The target is an inhibitor I9 domain-containing protein from Pezizomycotina.

Target sequence: MVQSLIFTLKPDCSDEEVQKFKDSIKNAGGKITNEYTLIKGFSCELPDEHIETFSSRPYVQDVEKDQEVRTQ

Starting antibody Fv, with VH and VL each numbered sequentially: VH: EVQLQESGTELVKPGASVKISCKASGYTSTFSYFHWVKQRPEQGLEWIGYINLESGYAKYNEKFKVKATLTADQSSSTAYMQLNSLTSEDSAVYFCKRAGLRIEEGLYWGQGTTLTVSS VL: DIELTQSPSSLSASLGGKVTITCKASQDIFEALGWYQHKPGKGPRLLIHYADILVPGIPSRFRGSGSGRDYSFSISNLEGGDIATYYCLQIFSTHTFGGGTKLEIK

Folding the sequences together gives this model.
Amino acid sequence: MVQSLIFTLKPDCSDEEVQKFKDSIKNAGGKITNEYTLIKGFSCELPDEHIETFSSRPYVQDVEKDQEVRTQ
Amino acid sequence: EVQLQESGTELVKPGASVKISCKASGYTSTFSYFHWVKQRPEQGLEWIGYINLESGYAKYNEKFKVKATLTADQSSSTAYMQLNSLTSEDSAVYFCKRAGLRIEEGLYWGQGTTLTVSS
Amino acid sequence: DIELTQSPSSLSASLGGKVTITCKASQDIFEALGWYQHKPGKGPRLLIHYADILVPGIPSRFRGSGSGRDYSFSISNLEGGDIATYYCLQIFSTHTFGGGTKLEIK
């Protein structure tokens, strides 16, 4: 099962470090869905079991659930 | 803060089943994953599986796919693990661990449930 | 399945000394490896995550390093409270504990 997430990386993170982080997401079976130009950040789809791993990486400033409408 | 309370120590007969609970409180994240770990002195630590509290999706270590069944009740923030067809090899301490979106949410463990399978 | 080969299986060392434990993965795990301390009667305690990041509140005499398949963990200035069994854990694909290292201090 996958979750849609928004990652914001630390401002001092290098472009090389940002690319390595994105590559790690792809290696884990994730998918980059959107990239932001004004901040070092992107949205992605990530398998549930990998969320803790990527949230705890040193370059991550913040992680948020990409908003979804839930009907009930 | 985050607290995890496991159900009490169990003494059971071979062939029976047992259901262990792990109730979490004090967290605010909408992500909540419960991991189960088996601890035996000679075998070390073994990961059993996890369950997503919200969706009920569970994933298992292949070794435990038949032995264990993971379930969850989102409304009570409680994860359950049922162990079937108990043998002496199932005698162990079973720990639950909550994981969420951030690492600090993954630092909390239950106190452990000691299961003794004896005739 | 990803296998972790943890070495050595047991250690004996002196107070104030240093020990090193290694963990080798059967494939690249992209630093998705943690180090746990386990004492009887207590839940496992995470010391290091993502190969080399110290968990808040853990003393800096605990250190981790490594990448790819090869990871190391060290404890400097050994104290009596460090008597425990130590495990590496990969979380890249499902979860796999290493076989553990029992540390005794003379």

All structures and effects described here come from computer prediction and may not reflect real binding.

## Glutamine and valine in VH

What effect do VH Y57Q and VH L101V have on affinity for the target? Predicted affinity decreases. In CDR-H2, Q57 still lies against the target's M1. In CDR-H3, V101 keeps the backbone hydrogen bond to the target's S55 but rests on I51 instead of V63. Both side chains are smaller, so the fit may be looser. The starting design remains the template, the best design so far.

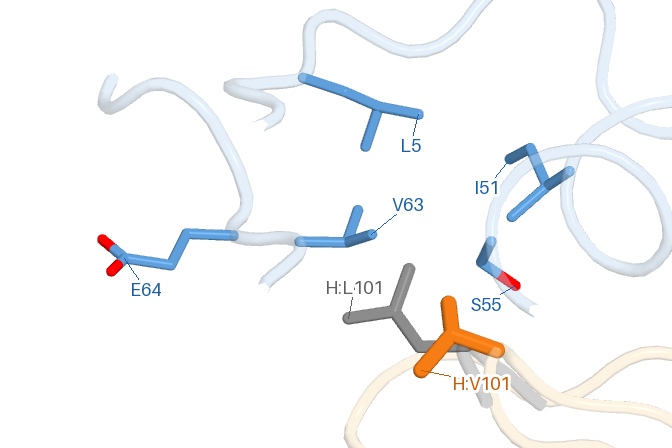
VH L101V near the target's I51, S55 and V63, with the old side chain gray, the new one orange and target residues blue. Only one of the repeated predictions is pictured each time, with dashes for its possible hydrogen bonds; the description keeps to bonds found in a majority of the models.

## Two charges in VH

What do VH S55R and VH G100D do to affinity? They are predicted to lower it, and the variant cannot be placed reliably on the target. In the template, VH S55 touches the target's M1, while VH G100 grazes I51 and E52. An aspartate there could crowd the target's helix and repel E52, though the arginine may also be responsible.

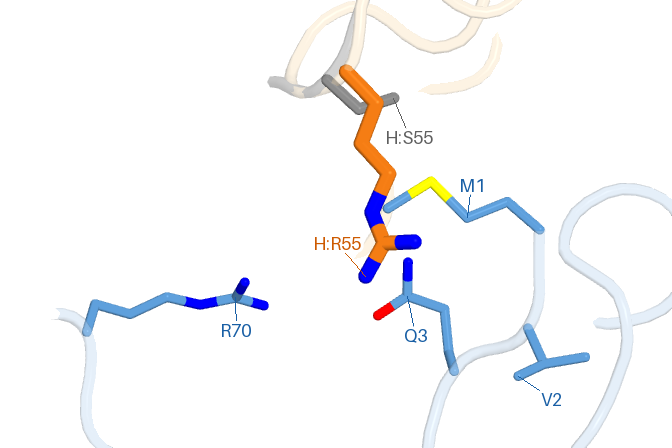
VH S55R, laid onto the template's pose, near the target's M1, Q3 and R70.

## A lysine and two rings

Suppose VH K97I, VL F30S and VL Y50N were present: would this be a poorer binder? Yes, a much poorer one is predicted, with no dependable binding position. The edits remove VH K97's salt bridge to the target's E52, VL F30's packing on N27, and the VL Y50 ring that hydrogen-bonds to R57 and covers R57 and P58. We cannot tell which loss matters most.

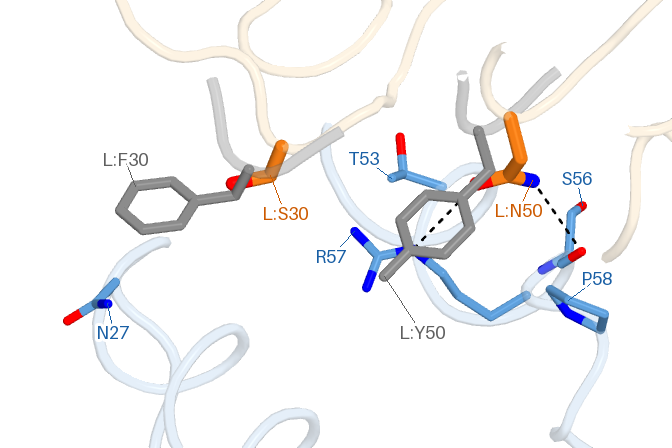
VL Y50N and VL F30S with the target's N27, R57 and P58.

## Charges at VH 33 and 50

How do VH Y33D, VH Y50R and VL S93A affect affinity? It is expected to decrease, and the arrangement of the complex becomes uncertain. VH Y33 normally rests on the target's D48 and I51, and VH Y50 on E49, whereas VL S93 only brushes H50. Aspartate near that acidic pair is a plausible liability, and arginine evidently does not rescue the combination.

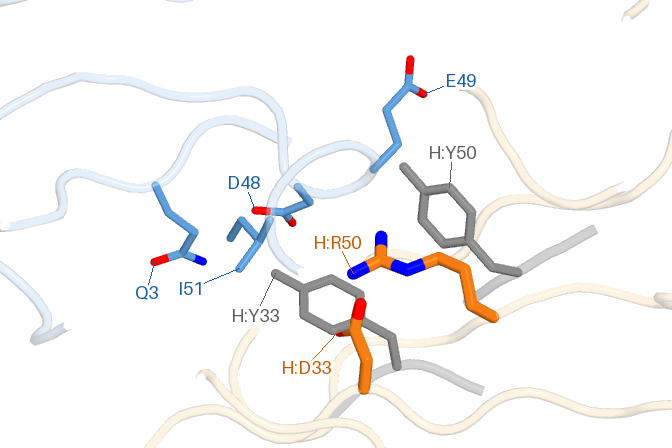
VH Y50R and VH Y33D with the target's D48, E49 and I51.

## A hydroxyl in CDR-H1

What do VH F31Y and VH L101V do to affinity? They lower it in the prediction. VH F31 lies across the target's Q3, L5, I51 and K65; tyrosine keeps only L5 and K65, perhaps because its hydroxyl suits this partly greasy patch less well. VH V101 touches the target's S55 and V63 but lacks the backbone hydrogen bond. New hydrogen bonds elsewhere do not compensate. L101V has now appeared in two poorer variants, though never alone.

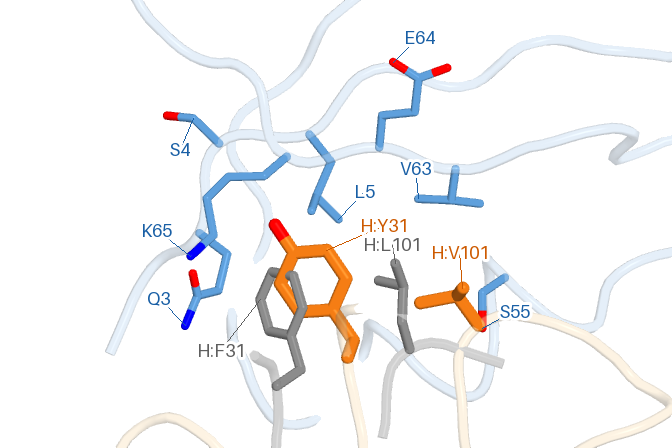
VH F31Y and VH L101V with the target's Q3, L5, S55, V63 and K65.

## Serine with phenylalanine

If VH Y33S and VH Y50F were present, would binding be poorer? No, it is modelled as about as good as before. VH S33 has no lasting contact with the target, but VH F50 spreads over D48 as well as E49, and VH R102 gains a salt bridge to D62. These gains may offset the missing ring. The template stays as it is.

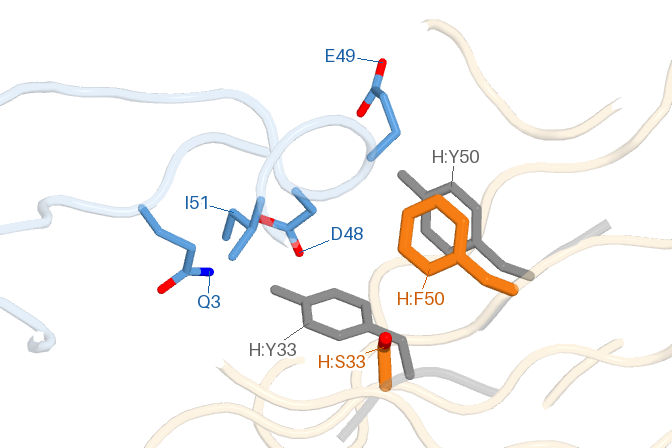
VH Y50F and VH Y33S with the target's D48, E49 and I51.

## Serine with tryptophan

What is the effect of VH Y33S, VH Y50W and VL I53T? There is no discernible effect on predicted affinity, so the edits are not kept. VH S33 again loses touch, and VH W50 covers the target's D48 and E49. In CDR-L2, T53 settles on the target's P58, which isoleucine only skimmed. VH position 50 seems to accept different aromatic rings, at least beside a small neighbor.

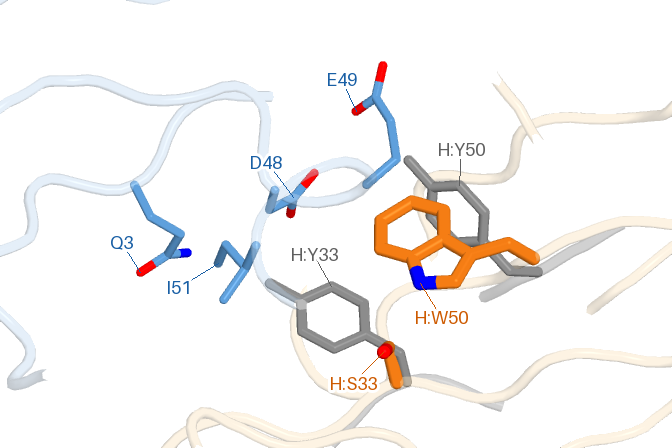
VH Y50W and VH Y33S with the target's D48, E49 and I51.

## Edits in three loops

What do VH G100L, VL F30K and VL Y50Q do to affinity? The computed affinity drops sharply, and no trustworthy pose emerges. Leucine adds bulk where glycine sits close to the target's I51 and E52. Lysine and glutamine replace the rings on the target's N27 and R57, and the lysine might be repelled by R57. Both variants that remove these two VL rings have fared very badly, although each also alters CDR-H3.

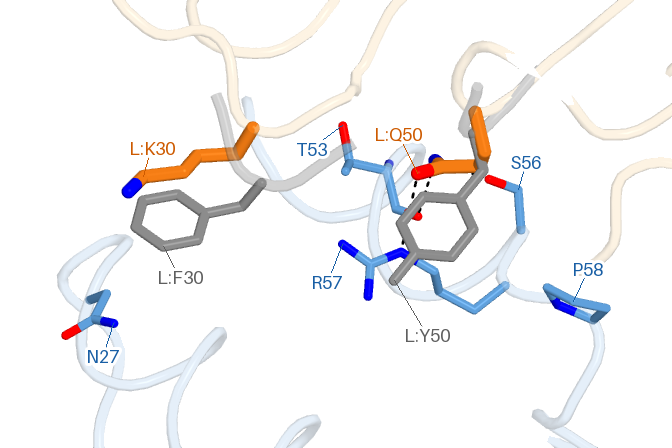
VL Y50Q and VL F30K with the target's N27, R57 and P58.

## Replacing two tyrosines

Would VH Y33F and VL Y50R make a poorer binder? Yes, a poorer one is expected, and its pose shifts. VH F33 lies on the target's I51 and E52, leaving D48. VL R50 hydrogen-bonds to the backbone of the target's P58 but gives up R57 and approaches K10, a like charge. That repulsion may contribute, as may the lost bond between VH L101 and the target's S55.

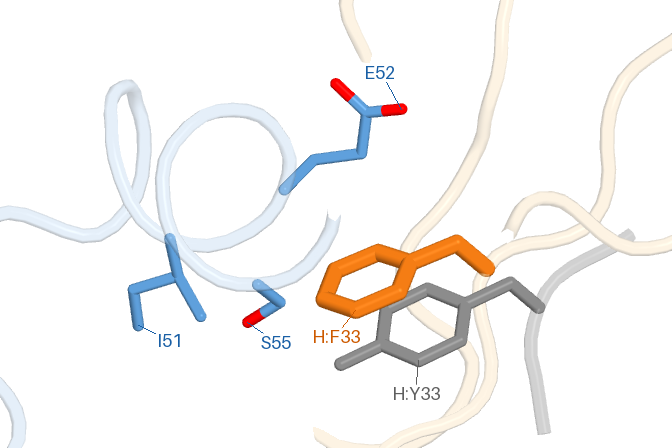
VH Y33F, with the old binder laid onto the new pose, near the target's I51, E52 and S55.

## Glutamate and tyrosine

How does affinity respond to VH F31E and VL F30Y? Predicted affinity decreases, and the binding position is left in doubt. VL F30Y only adds a hydroxyl to the ring on the target's N27. VH F31E puts a charge where a ring covered the target's L5 and I51, which looks costlier even with K65 nearby.

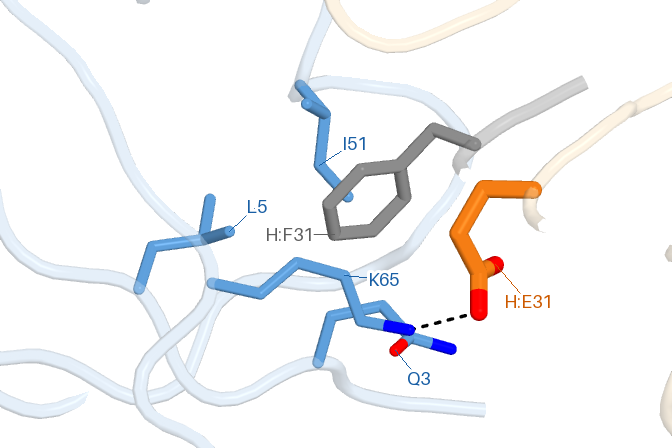
VH F31E with the target's Q3, L5, I51 and K65.

## Exchanging hydroxyls

What do VH Y50F and VL F30Y do to affinity? They leave the predicted affinity about unchanged, and the template stands. VH F50 again covers the target's D48 and E49, while VL Y30 leaves N27 and just reaches R57. Since VL F30Y is tolerated here, VH F31E is the likelier cause of the previous decline.

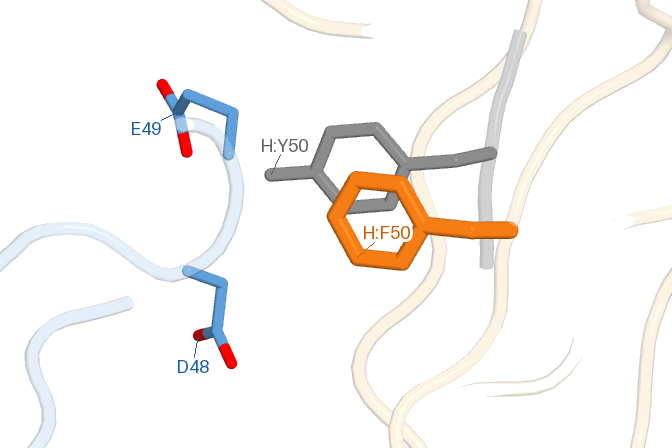
VH Y50F with the target's D48 and E49.

## Two leucines

Suppose we have VH Y33L and VL F92L: is the binder poorer? No, it is predicted to be better, and this variant becomes the template. VH L33 packs on the target's D48 and E49 rather than D48 and I51. VL L92 loses the backbone hydrogen bond to the target's H50, making only light contact with it, N27 and A28.

Meanwhile, VH F31 trades the target's K65 for D48, VL I53 packs on R57, and VL I91 on H50. The smaller side chains may let neighboring residues settle more snugly, but neither edit can be credited alone.

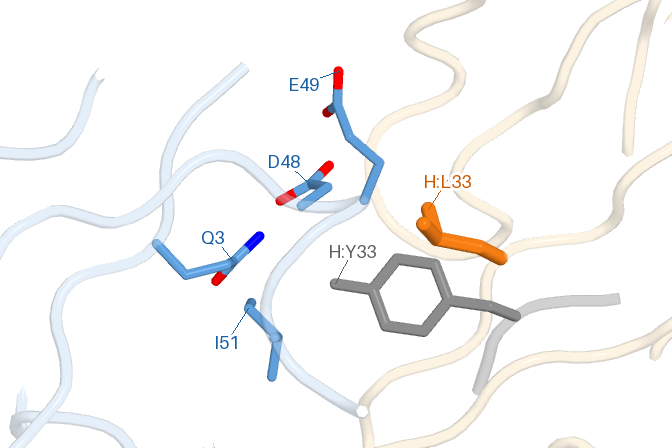
VH Y33L with the target's D48, E49 and I51.

## Valines and a phenylalanine

What effect do VH L33V, VH Y57V and VL Y50F have on the new template? Modelled affinity decreases. VH V33 seems too short to hold the target's D48 and E49, though VH V57 still meets M1. VL F50 keeps its ring on the target's R57 but has no hydroxyl to bond with it. The framework residue VL H49 also lets go of the target's T53.

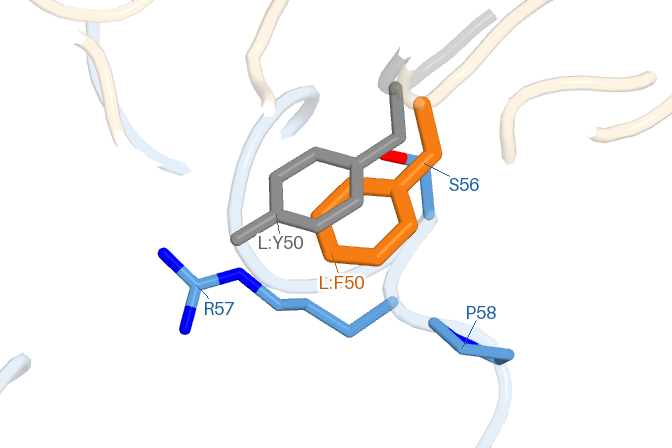
VL Y50F, with the old binder laid onto the new pose, near the target's S56, R57 and P58.

## Around the target's E52

What do VH L33K, VH A99I and VH I103L do to affinity? They are predicted to lower it greatly, and the antibody binds in a different pose. VH K33 leaves the target's D48 and E49 for E52, which VH I99 touches as alanine did. VH L103 ends up on the target's P58, losing isoleucine's packing on E52 and S56 and its backbone bond to S56. Extra bulk near E52 may force the move; a positive charge facing acids is no guarantee of a gain.

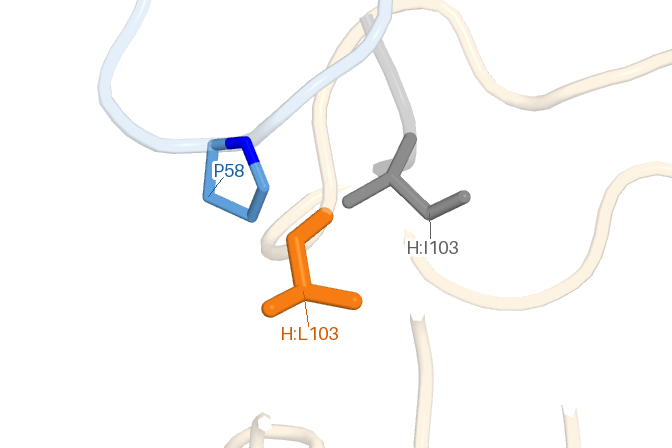
VH I103L, with the old binder laid onto the new pose, near the target's P58.

## Serine and glycine

Would VH L33S and VL L92G give a poorer binder? Yes, a far poorer one by prediction. VH S33 loses hold of the target's D48 and E49, VL G92 only grazes E49 and H50, and VL H49 parts from T53. Serine at VH 33 was tolerated earlier, with VL F92 present and a different ring at VH 50. Shrinking both sites may leave too little support, or glycine may loosen CDR-L3.

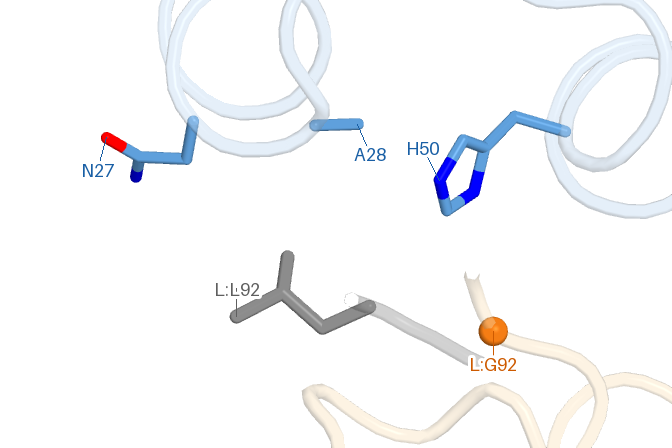
VL L92G with the target's N27, A28 and H50.

## Serine and arginine

How do VH A99S and VL H95R affect affinity? No discernible change is predicted, and the template is retained. Packing gives way to hydrogen bonds: VH S99 with the target's E52, and VL R95 with the backbone of E49. However, VL H49 loses the target's T53 and VL I91 loses H50, so the gains and losses may cancel.

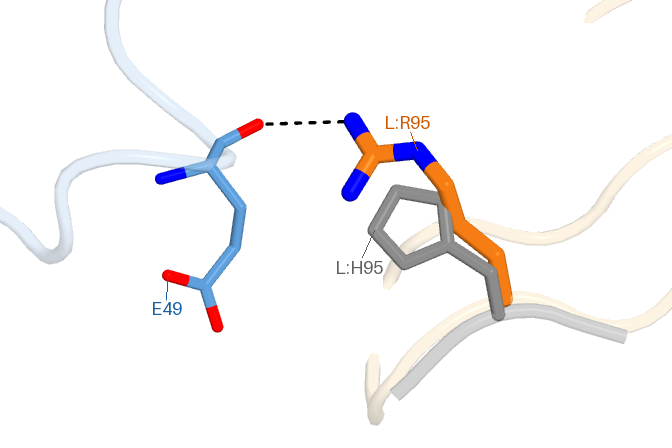
VL H95R with the target's E49.

## Edits in H2, H3 and L1

What do VH Y57D, VH A99S and VL A32F do to affinity? They raise the predicted affinity, and all three enter the template. VH D57 still touches the target's M1, and VH S99 has only slight contact with E52. VL A32 made no steady contact, but phenylalanine reaches the target's N27, A28, H50 and F54, spanning two helices. Filling that space is the likeliest explanation, although the edit is not tested alone.

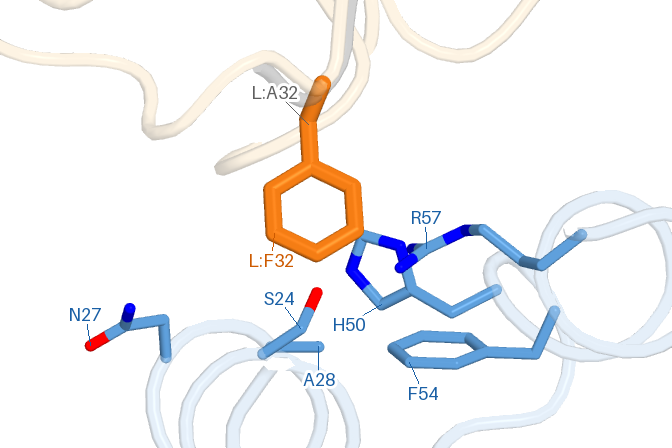
VL A32F with the target's N27, A28, H50 and F54.

## Across the VL loops

Suppose VL F30D, VL I53T and VL T94G were present: would binding be poorer? Yes, it is expected to be. VL D30 swaps packing on the target's N27 for a hydrogen bond to S24, and VL T53 keeps P58 but loses R57. VL position 94 has no steady contact either way. VL F32 also slips off the target's N27, and VL H49 off T53. The new bond apparently cannot repay the lost packing, so the template is unchanged.

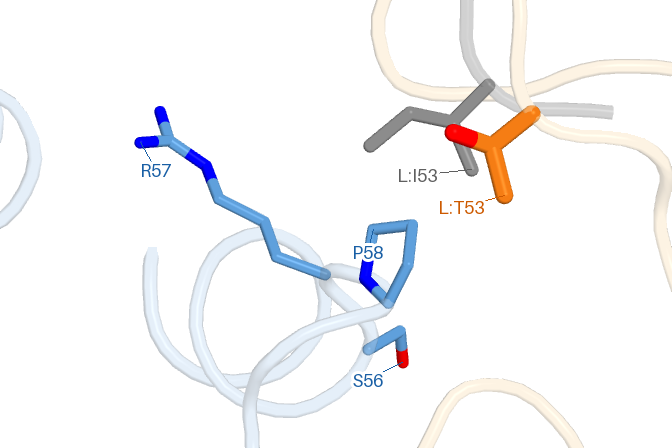
VL I53T with the target's S56, R57 and P58.

## What does this target want?

The best design carries VH Y33L, Y57D and A99S with VL A32F and F92L. It is predicted to bind far better than the start, with a confidently modelled interface.

Final sequence: VH: EVQLQESGTELVKPGASVKISCKASGYTSTFSLFHWVKQRPEQGLEWIGYINLESGDAKYNEKFKVKATLTADQSSSTAYMQLNSLTSEDSAVYFCKRSGLRIEEGLYWGQGTTLTVSS VL: DIELTQSPSSLSASLGGKVTITCKASQDIFEFLGWYQHKPGKGPRLLIHYADILVPGIPSRFRGSGSGRDYSFSISNLEGGDIATYYCLQILSTHTFGGGTKLEIK

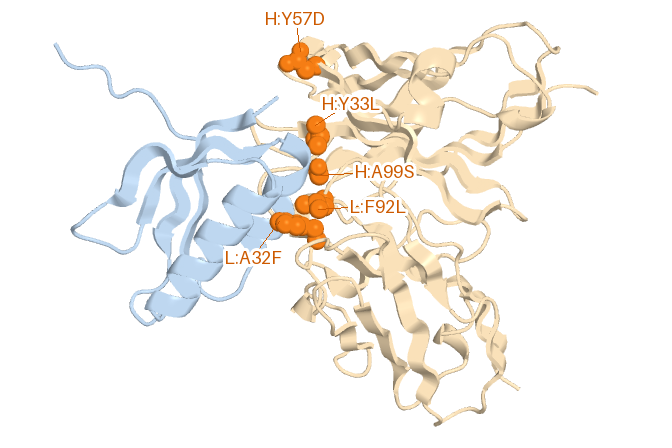
The final complex, with the target pale blue, the binder pale orange and side chains that differ from the start as orange spheres.

The predictions favor a binder that encloses the target's helix from D48 to S56, though edits always came in groups and single-position preferences are inferences. At the helix's acidic start, they favor phenylalanine at VH 31, leucine at VH 33 and an aromatic ring at VH 50, with VH K59 and VH K97 forming salt bridges to the target's E49 and E52. In CDR-H3, they favor small residues at 99 and 100, L101 and I103 with their backbone bonds to the target's S55 and S56, and R102 paired with its D62.

In VL, they favor phenylalanine at 32 between the target's helices, a ring at 30, and leucine at 92. VL Y50 supplies both a ring and a hydrogen bond for the target's R57, flanked by VL I53 on R57 and P58 and VL H49 on T53 and S56.

The predictions argue against charges at VH 31 or 33, bulk at VH 99 or 100, replacing the rings at VL 30 and 50 with non-aromatic polar side chains, and cutting VH 33 and VL 92 down to serine and glycine together. Overall, they favor well-fitted packing around the existing salt bridges over extra charges or hydrogen bonds.